Client: The target is a membrane protein from Porphyromonas macacae.

Target sequence: MKKILLTIAVVLFASWAASAQSYALVDMEYIMKNIPAYQQANKELEKMSKQYQAELDALQKQSEEMYKSYQLNKTKLSAAQKKVQEDAIVAKDKELYELRMKYFGPEGELEKKRNLYMKGVEDAVWKVLKSIATDNGLALIFDRSSSKIVYADPGMDISNSVLSKLGIKK

Starting binder: DEFELKIKYLRLLNEYEAYKGLLSVALMFMASSGGGEEELKRTIAEYKRKIAELKRQMEEVAS

Modelled complex:
Amino acid sequence: MKKILLTIAVVLFASWAASAQSYALVDMEYIMKNIPAYQQANKELEKMSKQYQAELDALQKQSEEMYKSYQLNKTKLSAAQKKVQEDAIVAKDKELYELRMKYFGPEGELEKKRNLYMKGVEDAVWKVLKSIATDNGLALIFDRSSSKIVYADPGMDISNSVLSKLGIKK
Amino acid sequence: DEFELKIKYLRLLNEYEAYKGLLSVALMFMASSGGGEEELKRTIAEYKRKIAELKRQMEEVAS
Repeated sequence: MKKILLTIAVVLFASWAASAQSYALVDMEYIMKNIPAYQQANKELEKMSKQYQAELDALQKQSEEMYKSYQLNKTKLSAAQKKVQEDAIVAKDKELYELRMKYFGPEGELEKKRNLYMKGVEDAVWKVLKSIATDNGLALIFDRSSSKIVYADPGMDISNSVLSKLGIKK
Repeated sequence: DEFELKIKYLRLLNEYEAYKGLLSVALMFMASSGGGEEELKRTIAEYKRKIAELKRQMEEVAS
């Protein structure tokens, strides 16, 4: 009975010690800015933003020209003629507003596309983190870029191992 | 002139909404990249400043 109890205690202690000593740190900020897919996504979003802004700028210029023409002519217009021209200007400004919200609004094309790219990158990094944790019996991985960590052994940082598993040198 | 002020207000509103959208996008980039880039921090601060300025201008036009 004492030999069996000692054997059980040693097995339980070894299992506990392995689990309790297995933590890691990452610098998610460092990892994310070294992922080529993130940099490519940024370049594509910038291209989209420039194309959308150019289209909106052209529409805004048209609206401004309509208003300038109205301002030059309004003293010569009847009340009905003023109304027609004012309604056209308001309609053009509404068209501009709606297109701007479509492109640059909180629910617009740029925000949707950026969220799609970000989800793809986040999923890939999470898959690697989970794989490393499972293979090495890690109970927790802390993000040092967003955590108030006063001290940690430098050897606990696995950021370069994450990048290596993503196929990224250095 | 009332009509001119309305058109100016609508223009300011379009710019305000555009910079709000850009700020949201930039903040998400900073959160996902860990927020360490000095250039990204400057860009976010600039967008916040621009949004505040546009809001003041719209309030002046509406008063």

Consultant: Every structure and every effect on binding here is a computer prediction, not a measurement.

Client: What happens when Ile7, in the binder's first helix, changes to Val?

Consultant: The modelled interaction is about the same, so the starting design remains the reference, the best so far. The shorter valine loses the target's Ile89 but still rests against its Tyr67, which appears sufficient.

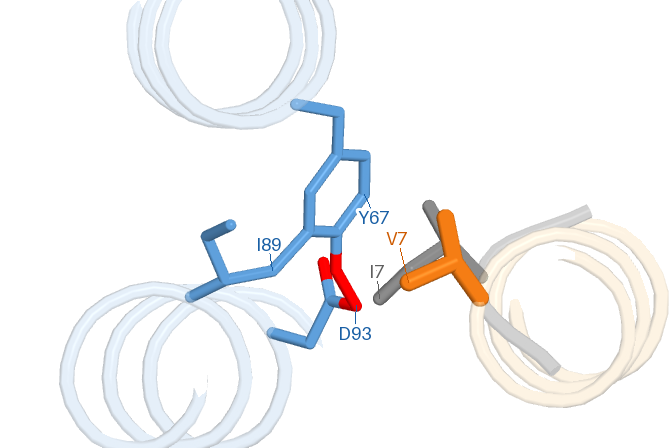
Ile7 to Val, with the old side chain gray, the new one orange, and target Tyr67, Ile89 and Asp93 blue. Here and below, any dashes link polar atoms that lie close in one sampled model; the text counts only contacts that most of the models share.

Client: And Ala18 to Leu, further along that helix?

Consultant: The modelled interaction gets much stronger, and this becomes the reference. Either side chain lies against target Arg100, but the binder shifts. Its Lys6, Ile7 and Leu10 gain target Val90, while other contacts go, including binder Leu22 with target Phe104. The benefit may come from this new seating.

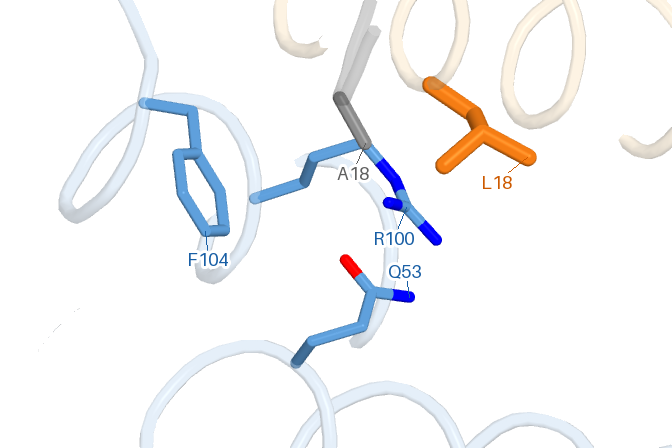
Ala18 to Leu, with target Gln53, Arg100 and Phe104.

Client: What about Asn14 to Met, one turn earlier?

Consultant: Predicted binding is much weaker. Asparagine hydrogen-bonds to the backbone of target Asp93 and Tyr97. Methionine keeps the packing against target Leu96 and Tyr97, but has no amide for those bonds, a likely reason for the drop. The binder also shifts.

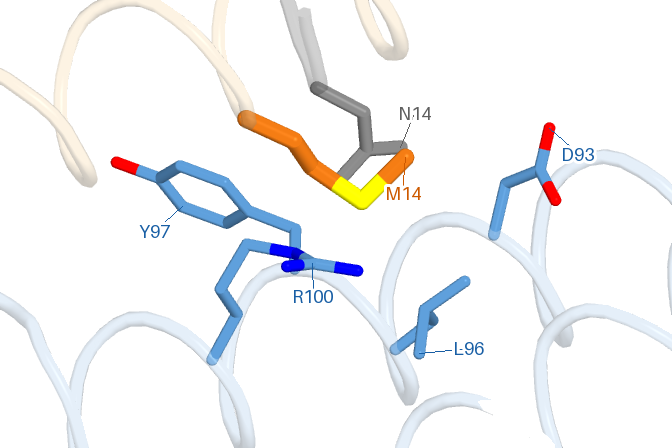
Asn14 to Met, with target Asp93, Leu96, Tyr97 and Arg100.

Client: And Asn14 to His?

Consultant: The modelled interaction again gets much weaker. Histidine keeps the bond to the target's Asp93 backbone and adds contact with its Arg100, but loses the bond to Tyr97. Binder Leu10 also leaves target Val90 and Lys94. Polarity alone seems insufficient without asparagine's geometry.

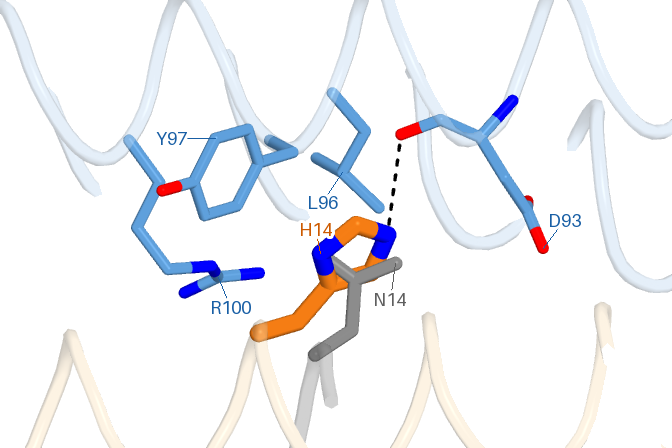
Asn14 to His, with target Asp93, Leu96, Tyr97 and Arg100.

Client: How does Gly34 to Lys fare, in the loop after the helix?

Consultant: It weakens predicted binding greatly. Glycine only grazes target Glu29, whereas lysine lies against it and makes a backbone hydrogen bond. Far away, however, binder Phe3, Lys6 and Leu10 all lose target Val90, which may outweigh the local gain.

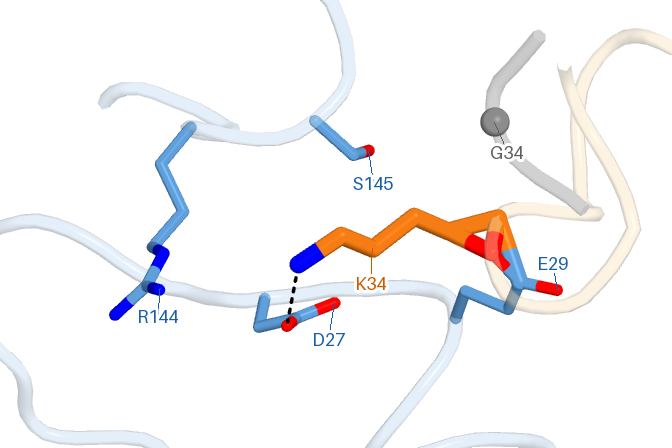
Gly34 to Lys, with target Asp27, Glu29, Arg144 and Ser145.

Client: What does Phe3 to His do, near the start of the helix?

Consultant: The modelled interaction gets much weaker. Phenylalanine nestles among target Tyr67, Tyr70, Glu86, Ile89 and Val90, a largely hydrophobic patch that probably suits a smaller, polar ring poorly. The mutant cannot be placed reliably, so its contacts are unknown.

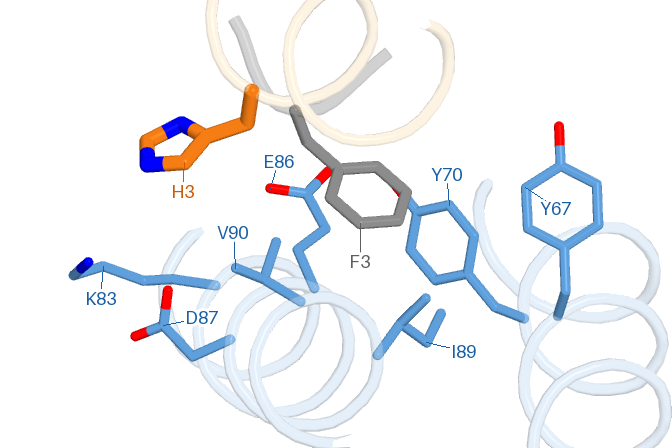
Phe3 to His, with target residues including Tyr67, Tyr70, Glu86, Ile89 and Val90.

Client: And Leu22 to Lys, in the same helix?

Consultant: Predicted binding gets stronger, and the reference now carries Leu18 and Lys22. Neither residue at position 22 touches the target consistently in this comparison, so the contacts do not explain the gain.

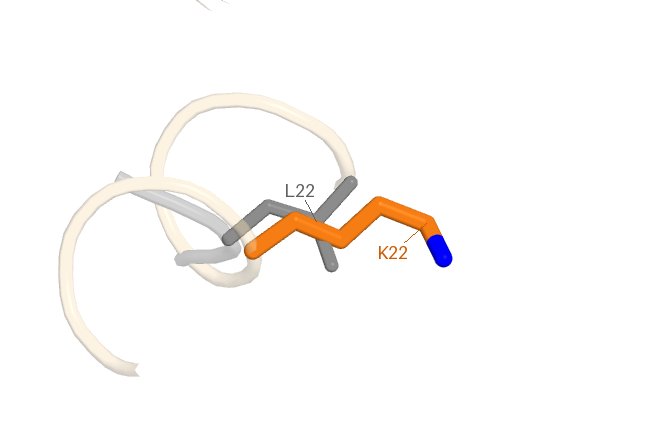
Leu22 to Lys, with no target residue near enough to show.

Client: What if the next mutation is Leu18 to Ala, restoring the original residue?

Consultant: The modelled interaction gets stronger, giving a reference with Ala18 and Lys22. Alanine still meets target Arg100, and binder Val25 gains target Phe104. Since leucine wins the earlier comparison, the preferred size here seems to depend on the rest of the binder.

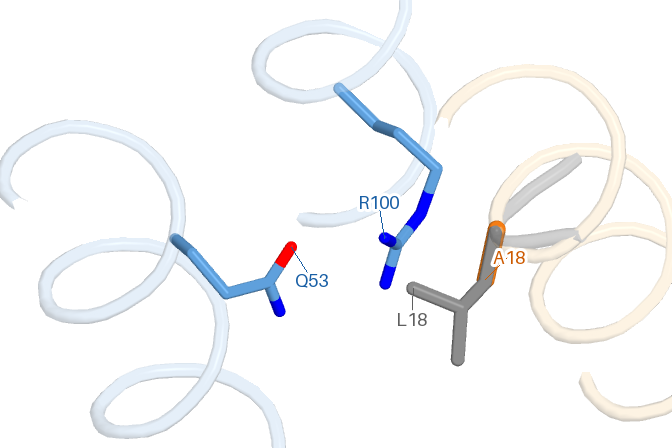
Leu18 to Ala, with target Gln53 and Arg100.

Client: How about Ala31 to Gly, near the helix's end?

Consultant: Predicted binding hardly changes, and the reference stays. Removing the methyl group leaves only a glancing contact with target Glu29. New contacts, including binder Ser32 with target Tyr38, may compensate.

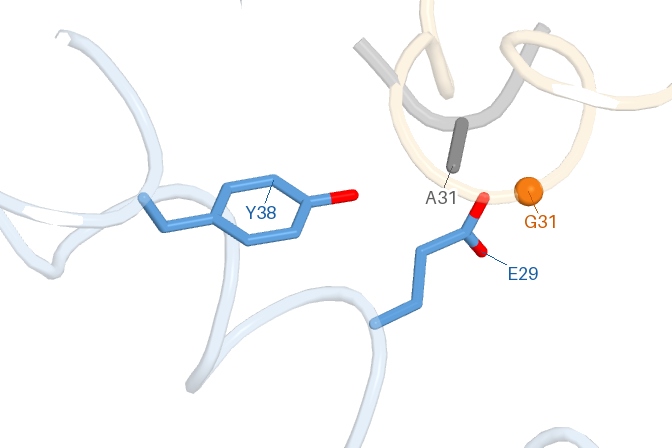
Ala31 to Gly, with target Glu29 and Tyr38.

Client: What comes of Lys22 to Ala?

Consultant: A much weaker modelled interaction. Neither side chain has a lasting target contact, yet binder Lys6, Ile7 and Leu10 all lose target Val90. Position 22 may influence the seating indirectly, though the contacts do not show how.

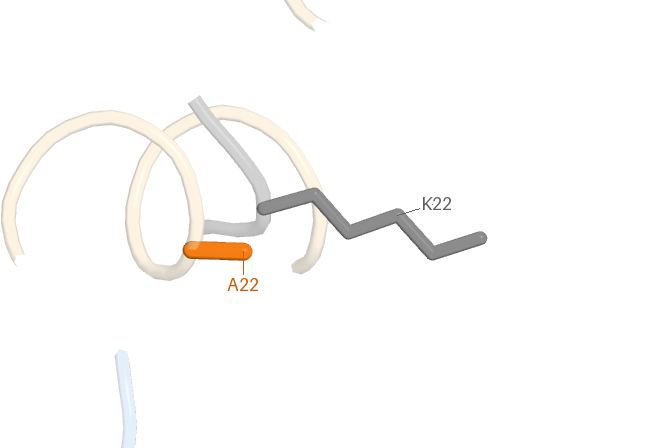
Lys22 to Ala, with no target residue near enough to show.

Client: And Phe29 to His, late in the helix?

Consultant: The modelled interaction gets weaker. Phenylalanine lies against target Asn42, Leu45 and Glu46, while histidine finds no stable partner. Binder Ala18, Val25 and Ala31 lose contacts too, suggesting that the hydrophobic ring holds this end down.

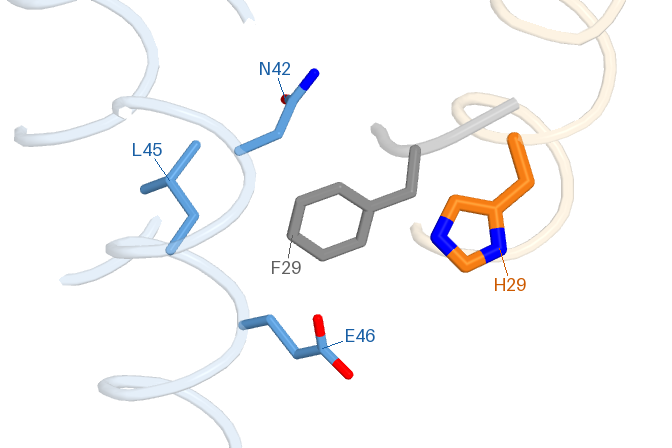
Phe29 to His, with target Asn42, Leu45 and Glu46.

Client: What does the trial of Lys6 to Arg show, early in the helix?

Consultant: Predicted strength stays level. Both side chains touch target Val90. Arginine also brings its positive charge near target Lys94, with no evident penalty.

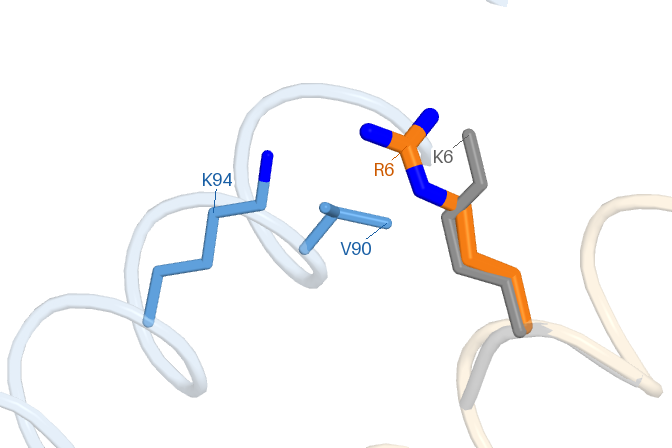
Lys6 to Arg, with target Val90 and Lys94.

Client: And the opposite charge, Lys6 to Glu?

Consultant: The modelled interaction is again essentially unchanged, so Lys6 stays. Glutamate keeps target Val90 and forms a salt bridge with target Lys94, while binder Ala31 loses target Glu29. Charge seems to matter little here, perhaps because water screens it.

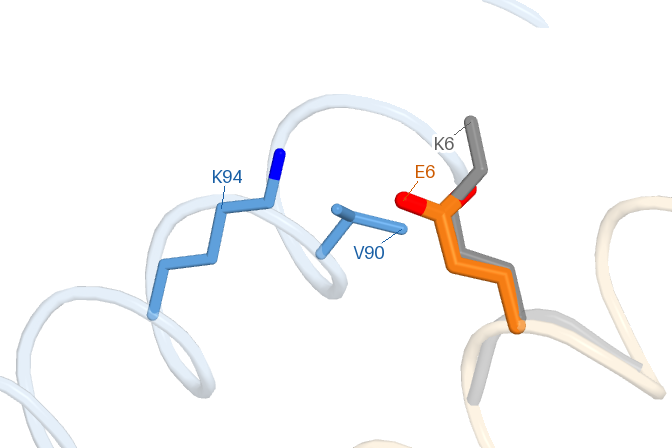
Lys6 to Glu, with target Val90 and Lys94.

Client: What about Ser32 to Phe, at the helix's end?

Consultant: It makes no real difference to predicted binding, and serine is kept. The ring rests on target Tyr38 and Asn42, which serine only brushes, so more contact does not automatically improve a design.

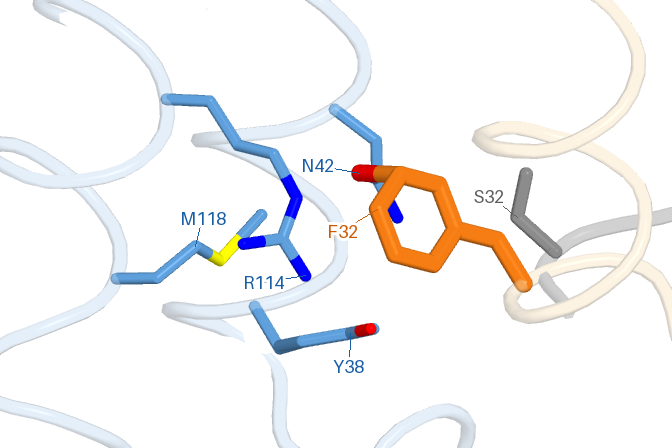
Ser32 to Phe, with target Tyr38, Asn42, Arg114 and Met118.

Client: How does Phe3 to His fare in the current reference?

Consultant: The modelled interaction gets weaker. Of phenylalanine's target partners, histidine retains only Glu86. Neighbouring binder Glu4 gives up hydrogen bonds to target Tyr67 and Gln71, gaining a salt bridge with target Lys74 but approaching the like-charged Glu86. Both trials of this mutation suggest that the patch prefers a hydrophobic ring.

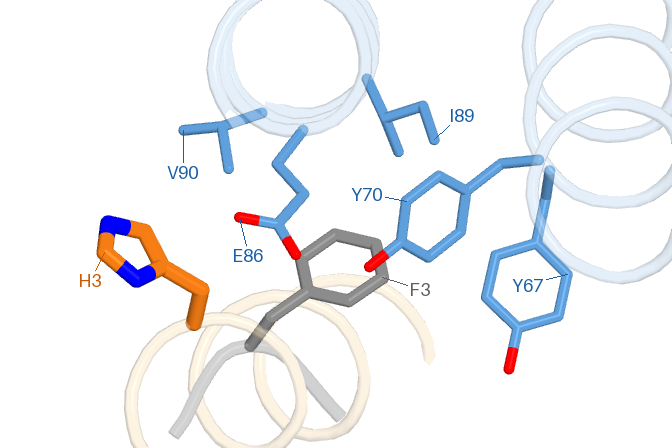
Phe3 to His, with target Tyr67, Tyr70, Glu86, Ile89 and Val90.

Client: And Leu13 to Tyr, in mid-helix?

Consultant: Predicted binding becomes far weaker. Both residues touch target Tyr97, but binder Leu10 loses target Val90 and Lys94, and binder Glu17 loses target Met101. The bulkier ring may unsettle the neighbouring turns, despite a new hydrogen bond from binder Ser32 to target Tyr38.

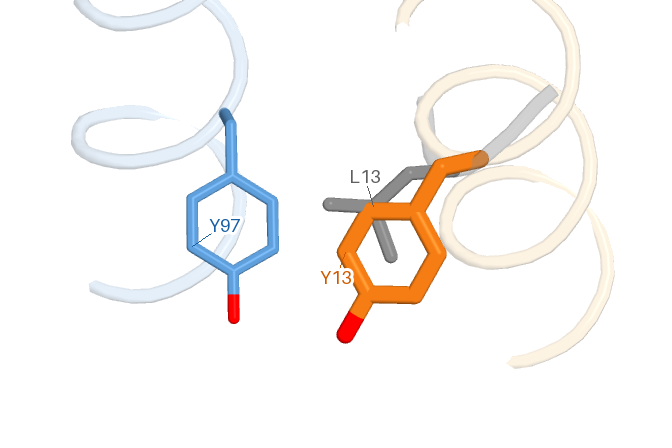
Leu13 to Tyr, with target Tyr97.

Client: What happens with Asn14 to Trp?

Consultant: The modelled interaction weakens sharply. Tryptophan touches target Gln60 and Leu96 but makes neither of asparagine's hydrogen bonds. Every replacement tried here loses the bond to the target's Tyr97 backbone, a plausible common cause.

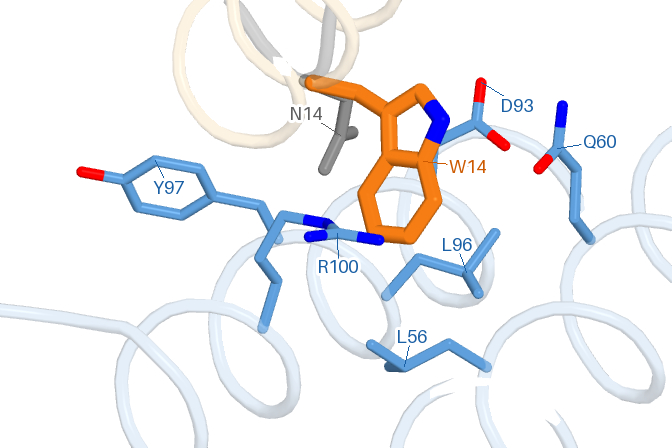
Asn14 to Trp, with target residues including Gln60, Asp93, Leu96 and Tyr97.

Client: And Met28 to Ser, late in the helix?

Consultant: Predicted binding gets weaker. Methionine reaches target Leu110 and Arg114, whereas serine, probably too short, holds neither. Binder Leu10, Ala18 and Val25 also lose packing.

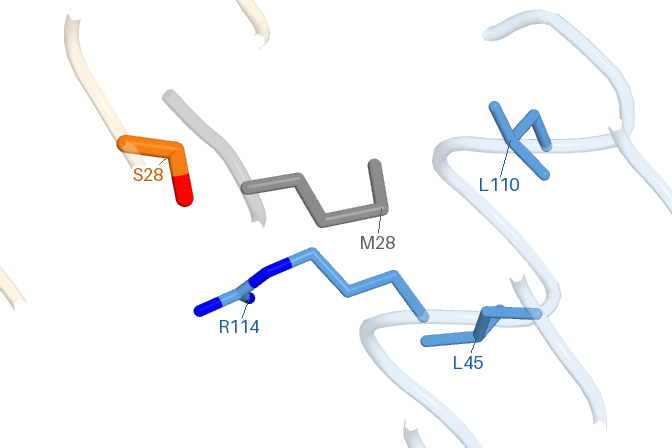
Met28 to Ser, with target Leu45, Leu110 and Arg114.

Client: Which design is best overall?

Consultant: The reference with Ala18 restored, whose only net mutation is Leu22 to Lys. Its interface is confidently predicted and its modelled interaction is much stronger than at the start, although Lys22 has no consistent target contact to explain that.

Final binder: DEFELKIKYLRLLNEYEAYKGKLSVALMFMASSGGGEEELKRTIAEYKRKIAELKRQMEEVAS

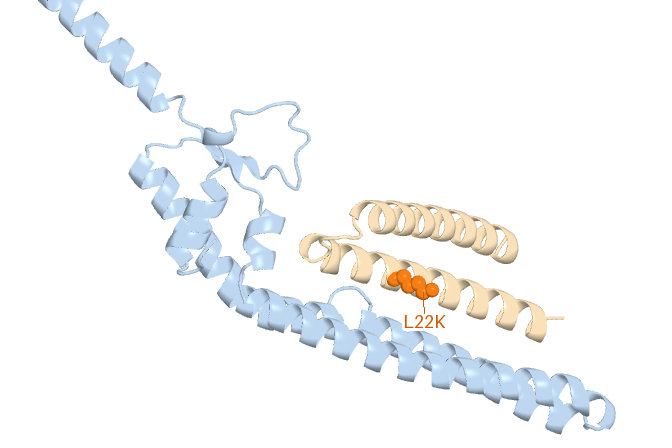
The final complex, with the target pale blue, the binder pale orange and the Leu22 to Lys mutation as orange spheres.

Client: So what does this target want from a binder?

Consultant: The predictions favor a long helix held at both ends and in the middle. At one end, binder Phe3 supplies a hydrophobic ring for the patch around target Tyr67, Tyr70 and Ile89. In the middle, the small amide of binder Asn14 bonds to the backbone of target Asp93 and Tyr97, with leucine preferred over tyrosine at 13. At the other end, binder Met28 and Phe29 supply large hydrophobic side chains for target Leu110 and Leu45. Lysine is favored at binder position 22, for unclear reasons, and alongside it alanine at 18.

The predictions disfavor histidine in place of either of those rings, any tested replacement of Asn14, serine at 28, alanine at 22 and lysine at 34. Packing around target Val90 looks worth protecting, since it erodes in several weaker designs. Binder positions 6, 7, 31 and 32 tolerate the mutations tried, but an added salt bridge or aromatic contact there brings no predicted gain.